The target is the transcriptional antiterminator NusG from Kineothrix alysoides.

Target sequence: MFWGCMMNNYYVLFVKTGYEESIVRRVKGMIDPNILLPFMPYKEKIFLYKGSRILKLELCFPGYIFIETKLSPEIFILEISTIFKQNGWKFSIVNYGSKNDIVIHKEDRELLLKMLNNQFCIEQSKGFIVGDKIRVKTGALVGRESLIRKVNRHKREALIELDFMGGKRQIIVALEILEKV

Starting minibinder sequence: SEKEIRLKRVLKMVELVDEAMDQGNPELFAILKSLVRKFAEAKTPEERKAIYEEAKRAFKELS

Here is the predicted structure of the unmutated complex.
Amino acid sequence: MFWGCMMNNYYVLFVKTGYEESIVRRVKGMIDPNILLPFMPYKEKIFLYKGSRILKLELCFPGYIFIETKLSPEIFILEISTIFKQNGWKFSIVNYGSKNDIVIHKEDRELLLKMLNNQFCIEQSKGFIVGDKIRVKTGALVGRESLIRKVNRHKREALIELDFMGGKRQIIVALEILEKV
Amino acid sequence: SEKEIRLKRVLKMVELVDEAMDQGNPELFAILKSLVRKFAEAKTPEERKAIYEEAKRAFKELS
């Protein structure tokens, strides 16, 4: 069920890489997702195997867990610290340079949510090269061609750069160029 | 700013909650959690300061 997303807060936790999925699964078993919804952004990765296209999912941000919730920062800190302590999980709450500034800002939230589908995944994009420009027709990069820094047509990948949480983030995402015109 | 003071105080109170857990002190743990919740619901800086000071006193007395 999609929440009234514009009213929810988003937070980010940094955890030990490799433990993201197990932590998210256990939190989902402990807390109603309508109260606190943990998720991990994924991205599609394209492999060509024996002439067939295979899609795999990879984490966009290894070591990071995102949380959508109506909880205020005060209650969020209490609840997350308690749960993680009780389970012996080490973590930190990601901030914008001050421990007081932990709620994802509106522009970062909008960027994140526009790129993710309803399964929290950056879907593969497909497009064309027209002259010296890329035009994306489907997928997560539609309307976001300006984020693309490099394309590797052989690997069906694009390097994109995001301004996110006070820094520049480089992510490799799936982009297939169907035709160069 | 008031927002900065508020969150700094929450972070400190949660450290006290964590300490109560380390001690195996369920009475202190319950009291401190309740005070964090009251702090989050408080409407004025004066109320928040009073609750914060109450949390520190409770920790000192029951720890």

All structures and binding outcomes here are predictions from computer modelling, and none was measured.

The first variant, D to E at position 22 in the binder's first helix, showed a large loss in predicted affinity. D22 had formed a salt bridge with target K85, whereas E22 hardly reached it. A new hydrogen bond from binder D18 to target S81 did not compensate. Since the charge was unchanged, side-chain length probably mattered. The starting design remained the running best.

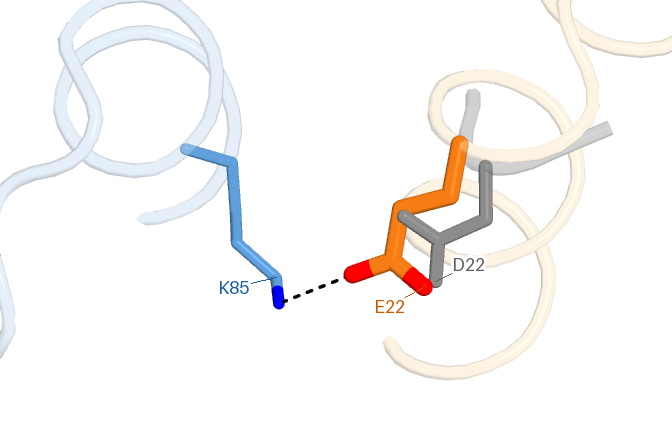
D to E at binder position 22 beside target K85, with the old side chain gray, the new one orange and target residues blue. In every panel, a dashed line is a polar contact in that particular model; the text counts only contacts that most of the models share.

The variant with R to Y at position 37, in the second helix, gained predicted affinity. Like arginine, tyrosine lay against target I75 and L78, but it met target E79 with a hydrogen bond in place of a salt bridge. Binder K33 now formed a salt bridge with E79, while binder R6 lost its packing against target E74. A ring with a polar tip plausibly suited this partly hydrophobic, partly charged patch. This variant became the running best.

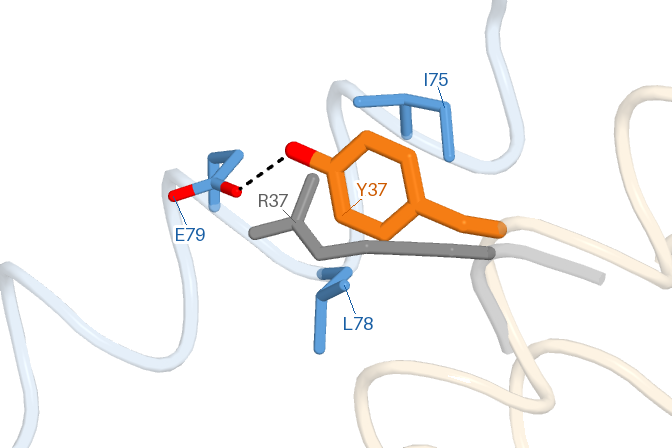
R to Y at position 37, with target I75, L78 and E79.

For modelled binding, K to L at position 33 in the second helix was very harmful. Lysine had rested against target L78 and paired its charge with E79. Leucine could offer only nonpolar contact, which may explain the loss, although the variant had no reliable bound structure to inspect. K33 was retained.

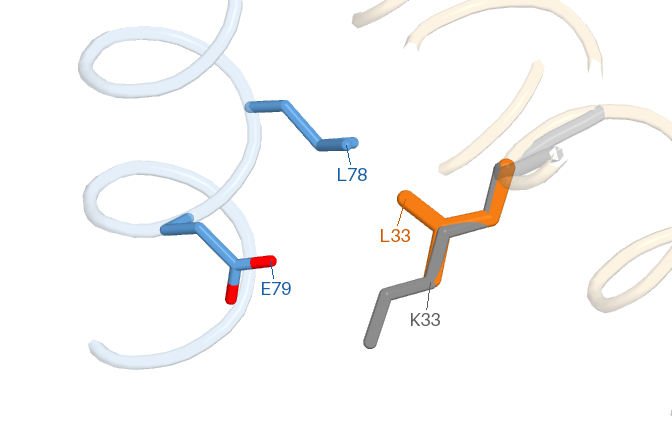
K to L at position 33, overlaid on the earlier design's pose, with target L78 and E79.

With E to R at position 4, near the start of the first helix, the binder was predicted to match the running best. Both side chains touched target N100. That residue is uncharged, which may be why reversing the charge mattered little. The substitution was not kept.

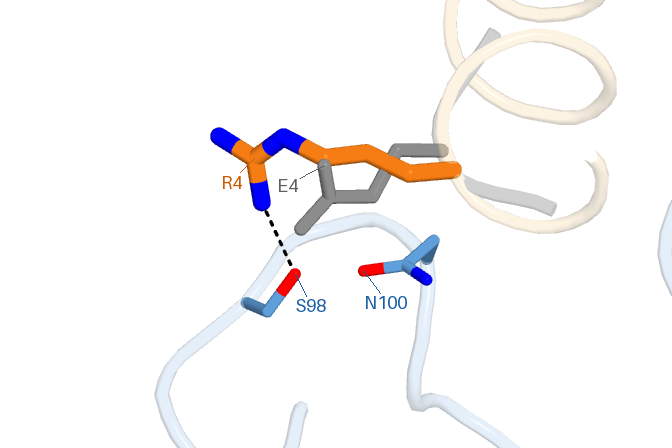
E to R at position 4, with target S98 and N100.

The computed effect of Y to F at position 37 was a large reduction in binding. The ring still contacted target I75 and L78, but the hydrogen bond to E79 disappeared with the hydroxyl, and binder K33 lost its salt bridge to E79 too. A wholly nonpolar ring may have been a poor neighbor for that carboxylate. Y37 stayed.

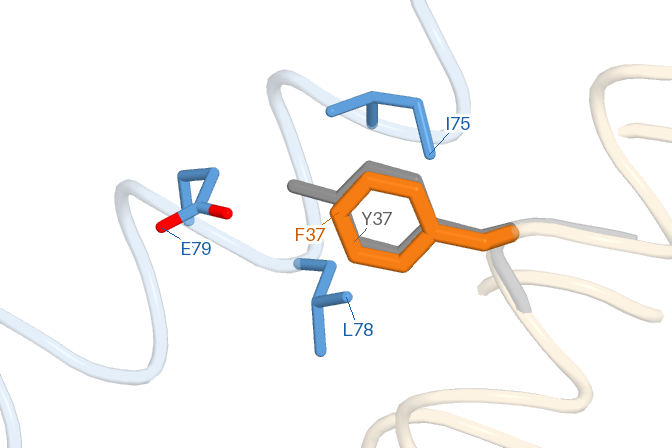
Y to F at position 37, with target I75, L78 and E79.

Substituting V to G at position 10, in the first helix, brought a steep fall in predicted affinity. Valine had fitted against target E74 and I77, and the variant could not be placed on the target with confidence. Glycine probably removed that packing and may also have loosened the helix. V10 was retained.

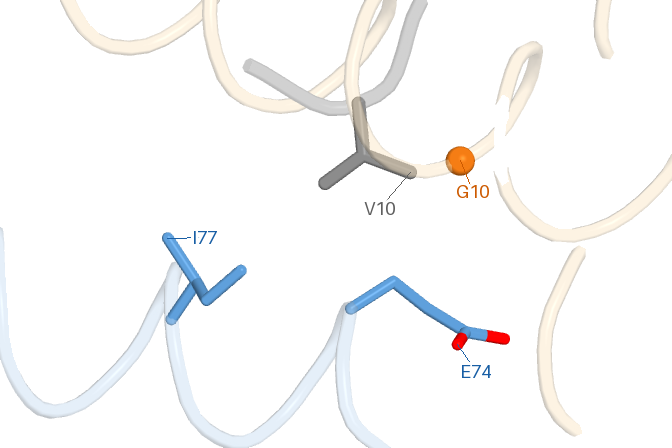
V to G at position 10, with target E74 and I77.

The variant with E to D at position 4 kept about the same predicted affinity. The shorter acid exchanged packing against target N100 for a hydrogen bond to it, while binder L7 and F39 lost contact with target E74. These changes either balanced or mattered little, and the running best stood.

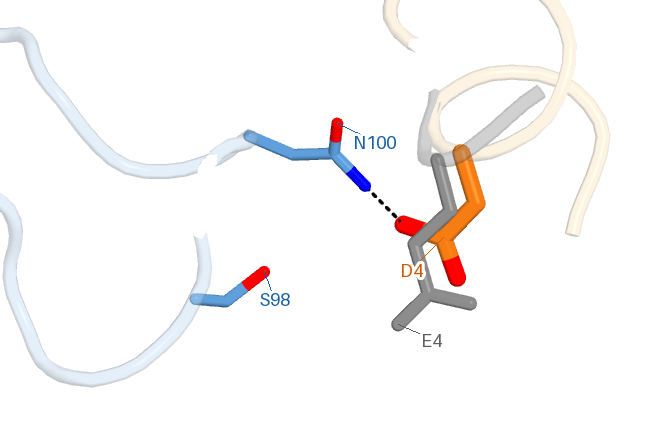
E to D at position 4, with target S98 and N100.

For predicted binding, E to N at position 4 was inconsequential. Asparagine preserved the contact with target N100 and added a hydrogen bond. Such a bond may earn little when it merely replaces bonds to water. E4 was left in place.

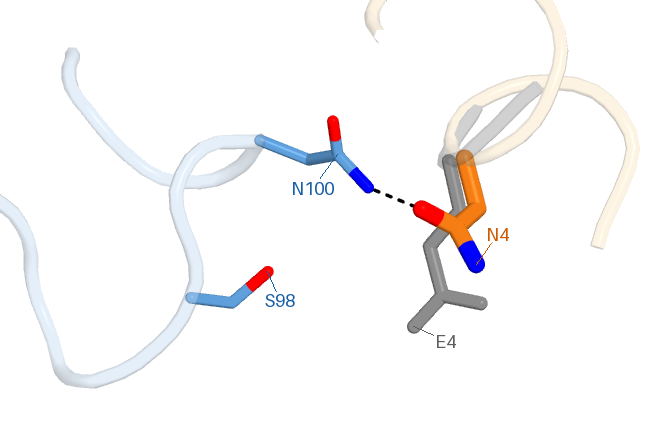
E to N at position 4, with target S98 and N100.

With L to Y at position 11, in the first helix, the binder was predicted to outbind the running best. Tyrosine kept leucine's contacts with target I77 and K99 and added a hydrogen bond to the backbone of K99, in a target loop. Binder F39 lost contact with target E74. The ring probably preserved hydrophobic packing while carrying a polar group out to the loop. This variant, with both Y11 and Y37, became the running best.

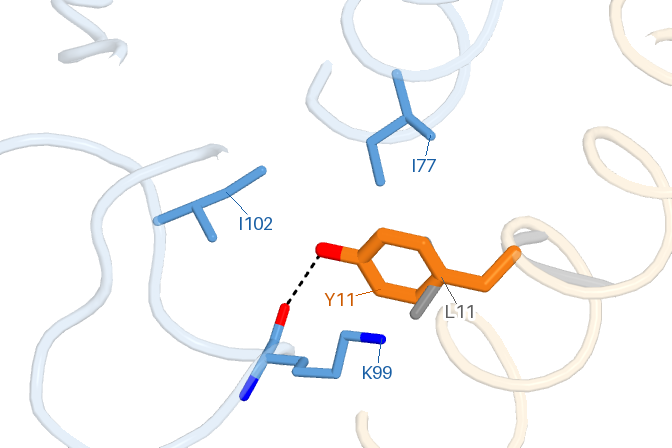
L to Y at position 11, with target I77, K99 and I102.

The modelled effect of Y to K at position 11 was a reduction in binding. Lysine still touched target I77 but lost both the packing and the backbone hydrogen bond at K99, although binder F39 regained contact with target E74. A flexible, positive side chain was probably a poor partner for another lysine. Y11 was kept.

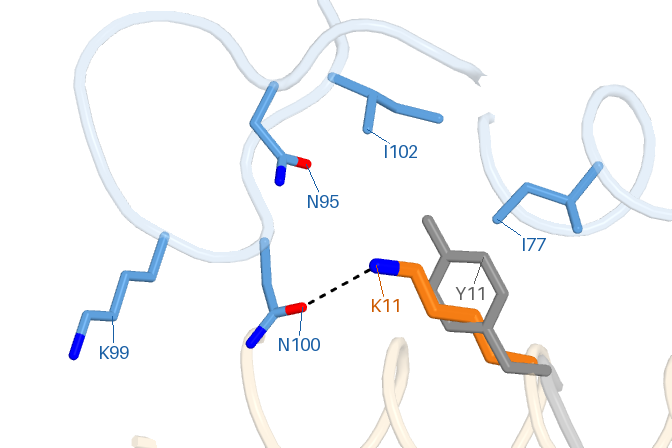
Y to K at position 11, with target I77, N95, K99, N100 and I102.

Replacing Y with H at position 37 gave no clear change in predicted affinity. Histidine touched only target I75, giving up the L78 contact and the hydrogen bond to E79, and the salt bridge from binder K33 to E79 also vanished. Phenylalanine had lost the same polar bonds at great cost, so the contacts alone did not explain the difference. Perhaps a polar ring was easier to accommodate near E79. The running best kept Y37.

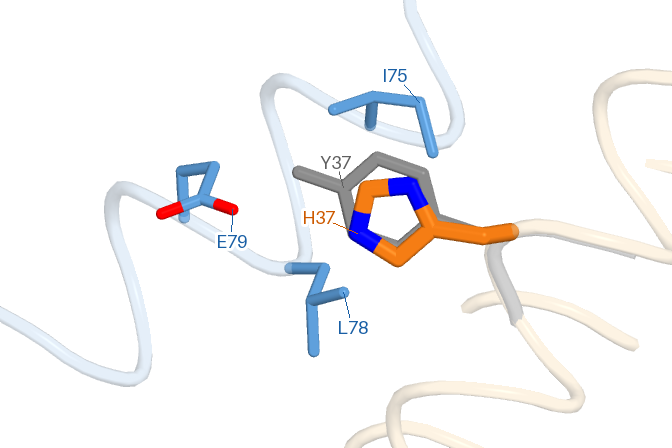
Y to H at position 37, with target I75, L78 and E79.

The variant with V to F at position 14, in the first helix, lost much of its predicted affinity. Valine had nestled against target I77 and L78, whereas modelling found no dependable binding arrangement with phenylalanine. Both are hydrophobic, so the likely difficulty was too much bulk for the space. V14 was retained.

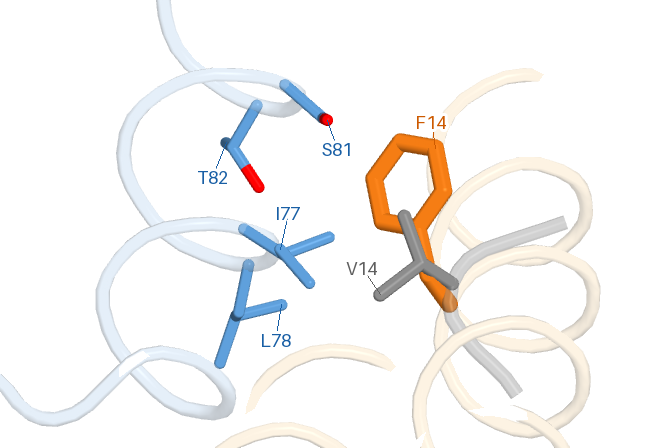
V to F at position 14, with target I77, L78, S81 and T82.

For computed binding, K to G at position 3, at the start of the first helix, made little difference. Both residues only grazed target N100, and binder F39 regained contact with target E74. Unlike at position 10, glycine here had almost no interaction to remove. It was not carried forward.

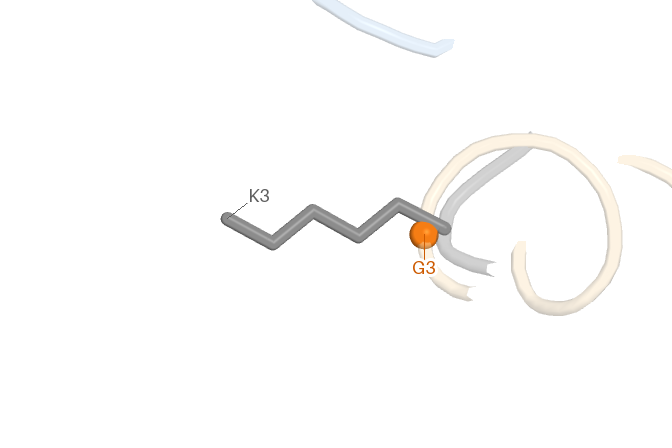
K to G at position 3, with no target residue near enough to be drawn.

With K to Y at position 3, the binder was again expected to bind about as well as the running best. The ring made fuller contact with target N100 than lysine had, but extra contact at this polar edge apparently counted for little. K3 remained.

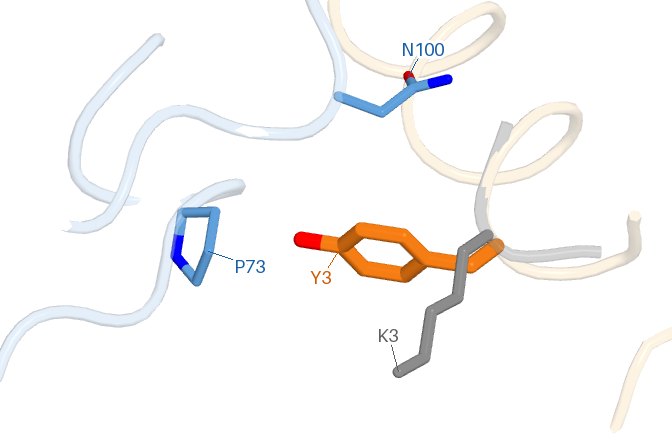
K to Y at position 3, with target P73 and N100.

The predicted effect of Y to N at position 11 was weaker binding. Asparagine only brushed target I77, K99 and N100 and made no bond to the K99 backbone, while binder F39 again touched target E74. Polarity without tyrosine's reach and ring surface seemed insufficient, and Y11 stayed.

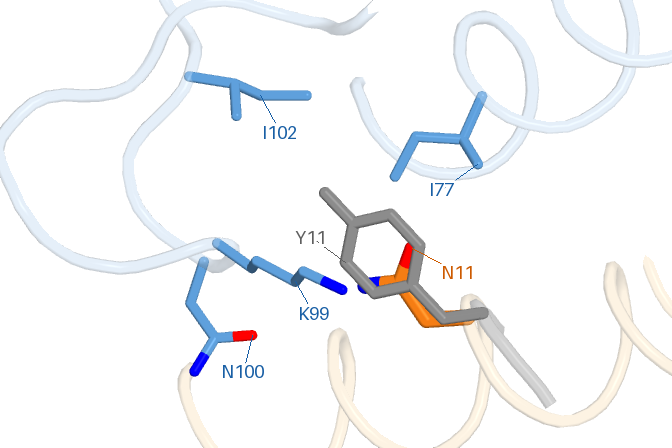
Y to N at position 11, with target I77, K99, N100 and I102.

Substituting L to Q at position 7, in the first helix, caused a large drop in predicted affinity. Leucine had contacted target P73, E74 and N100. Glutamine kept only the N100 contact and gained a hydrogen bond to the K99 backbone. That bond apparently could not repay the lost packing against the target helix. L7 was retained.

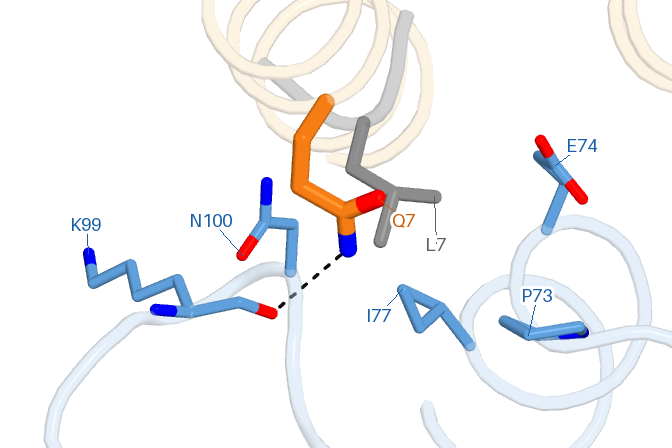
L to Q at position 7, with target P73, E74, I77, K99 and N100.

The variant with K to R at position 8, in the first helix, held its predicted affinity. Both side chains were positive and lay at the very limit of contact with target N100, so the interface scarcely changed. K8 was left in place.

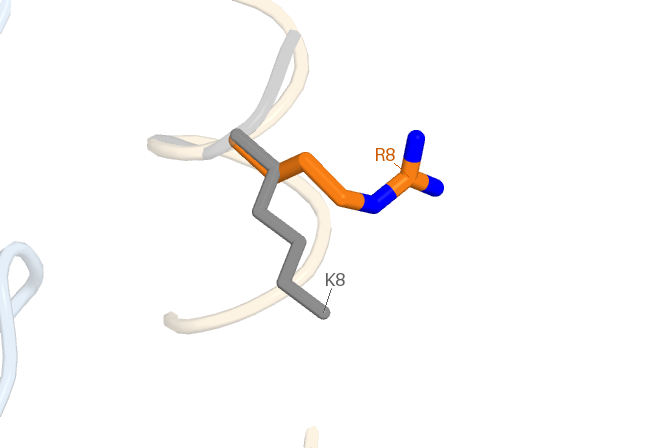
K to R at position 8, with no target residue near enough to be drawn.

For modelled binding, K to N at position 33 was harmful. Asparagine still touched target L78 but lost the salt bridge to E79. Binder L7 also lost contact with target P73 and E74, and Y11 lost its hydrogen bond to K99, suggesting a wider shift. The loss was milder than with leucine, perhaps because a polar group sat more comfortably near E79. K33 was kept.

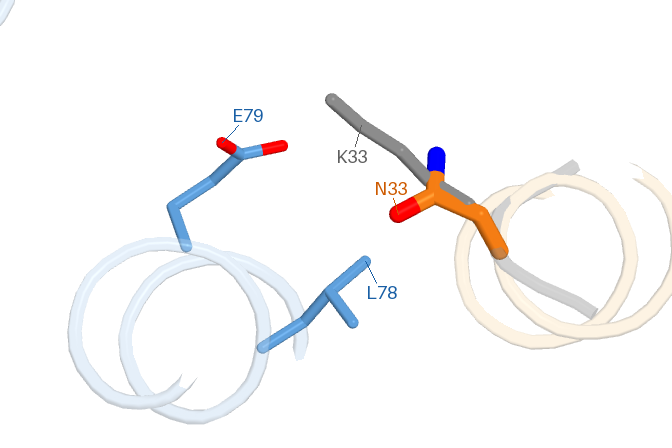
K to N at position 33, with target L78 and E79.

The best design overall carried R to Y at position 37 and L to Y at position 11. It had a confidently modelled interface and was predicted to bind far better than the starting design.

Final sequence: SEKEIRLKRVYKMVELVDEAMDQGNPELFAILKSLVYKFAEAKTPEERKAIYEEAKRAFKELS

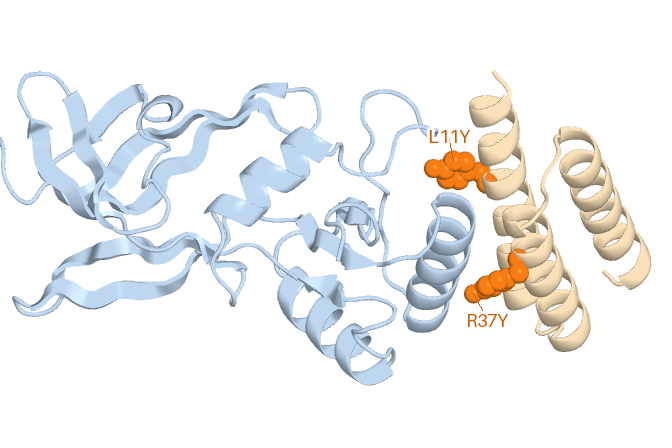
The final complex, with the target pale blue, the binder pale orange and the side chains that differ from the start as orange spheres.

Against this target, the predictions favor well-fitted hydrophobic side chains along the helical surface from P73 to L78. Binder L7, V10 and V14 supplied them, and a polar residue at position 7, glycine at 10 and a bulky ring at 14 were each very costly. Binder V17, M21, F29, V36 and A40 added packing, and R6 formed a salt bridge with target E74, but these positions were never varied.

Around that surface, the predictions favor tyrosine at position 11, where it bridges target I77 and the K99 backbone, over leucine, lysine or asparagine. Near target E79 they favor lysine at 33 and a ring with a polar group at 37, either tyrosine or histidine, and they argue against a wholly nonpolar side chain at either position. Opposite target K85 they favor the short aspartate at 22 over glutamate. Binder positions 3, 4 and 8, near target N100, tolerated every substitution tried, and added contacts there brought no predicted gain.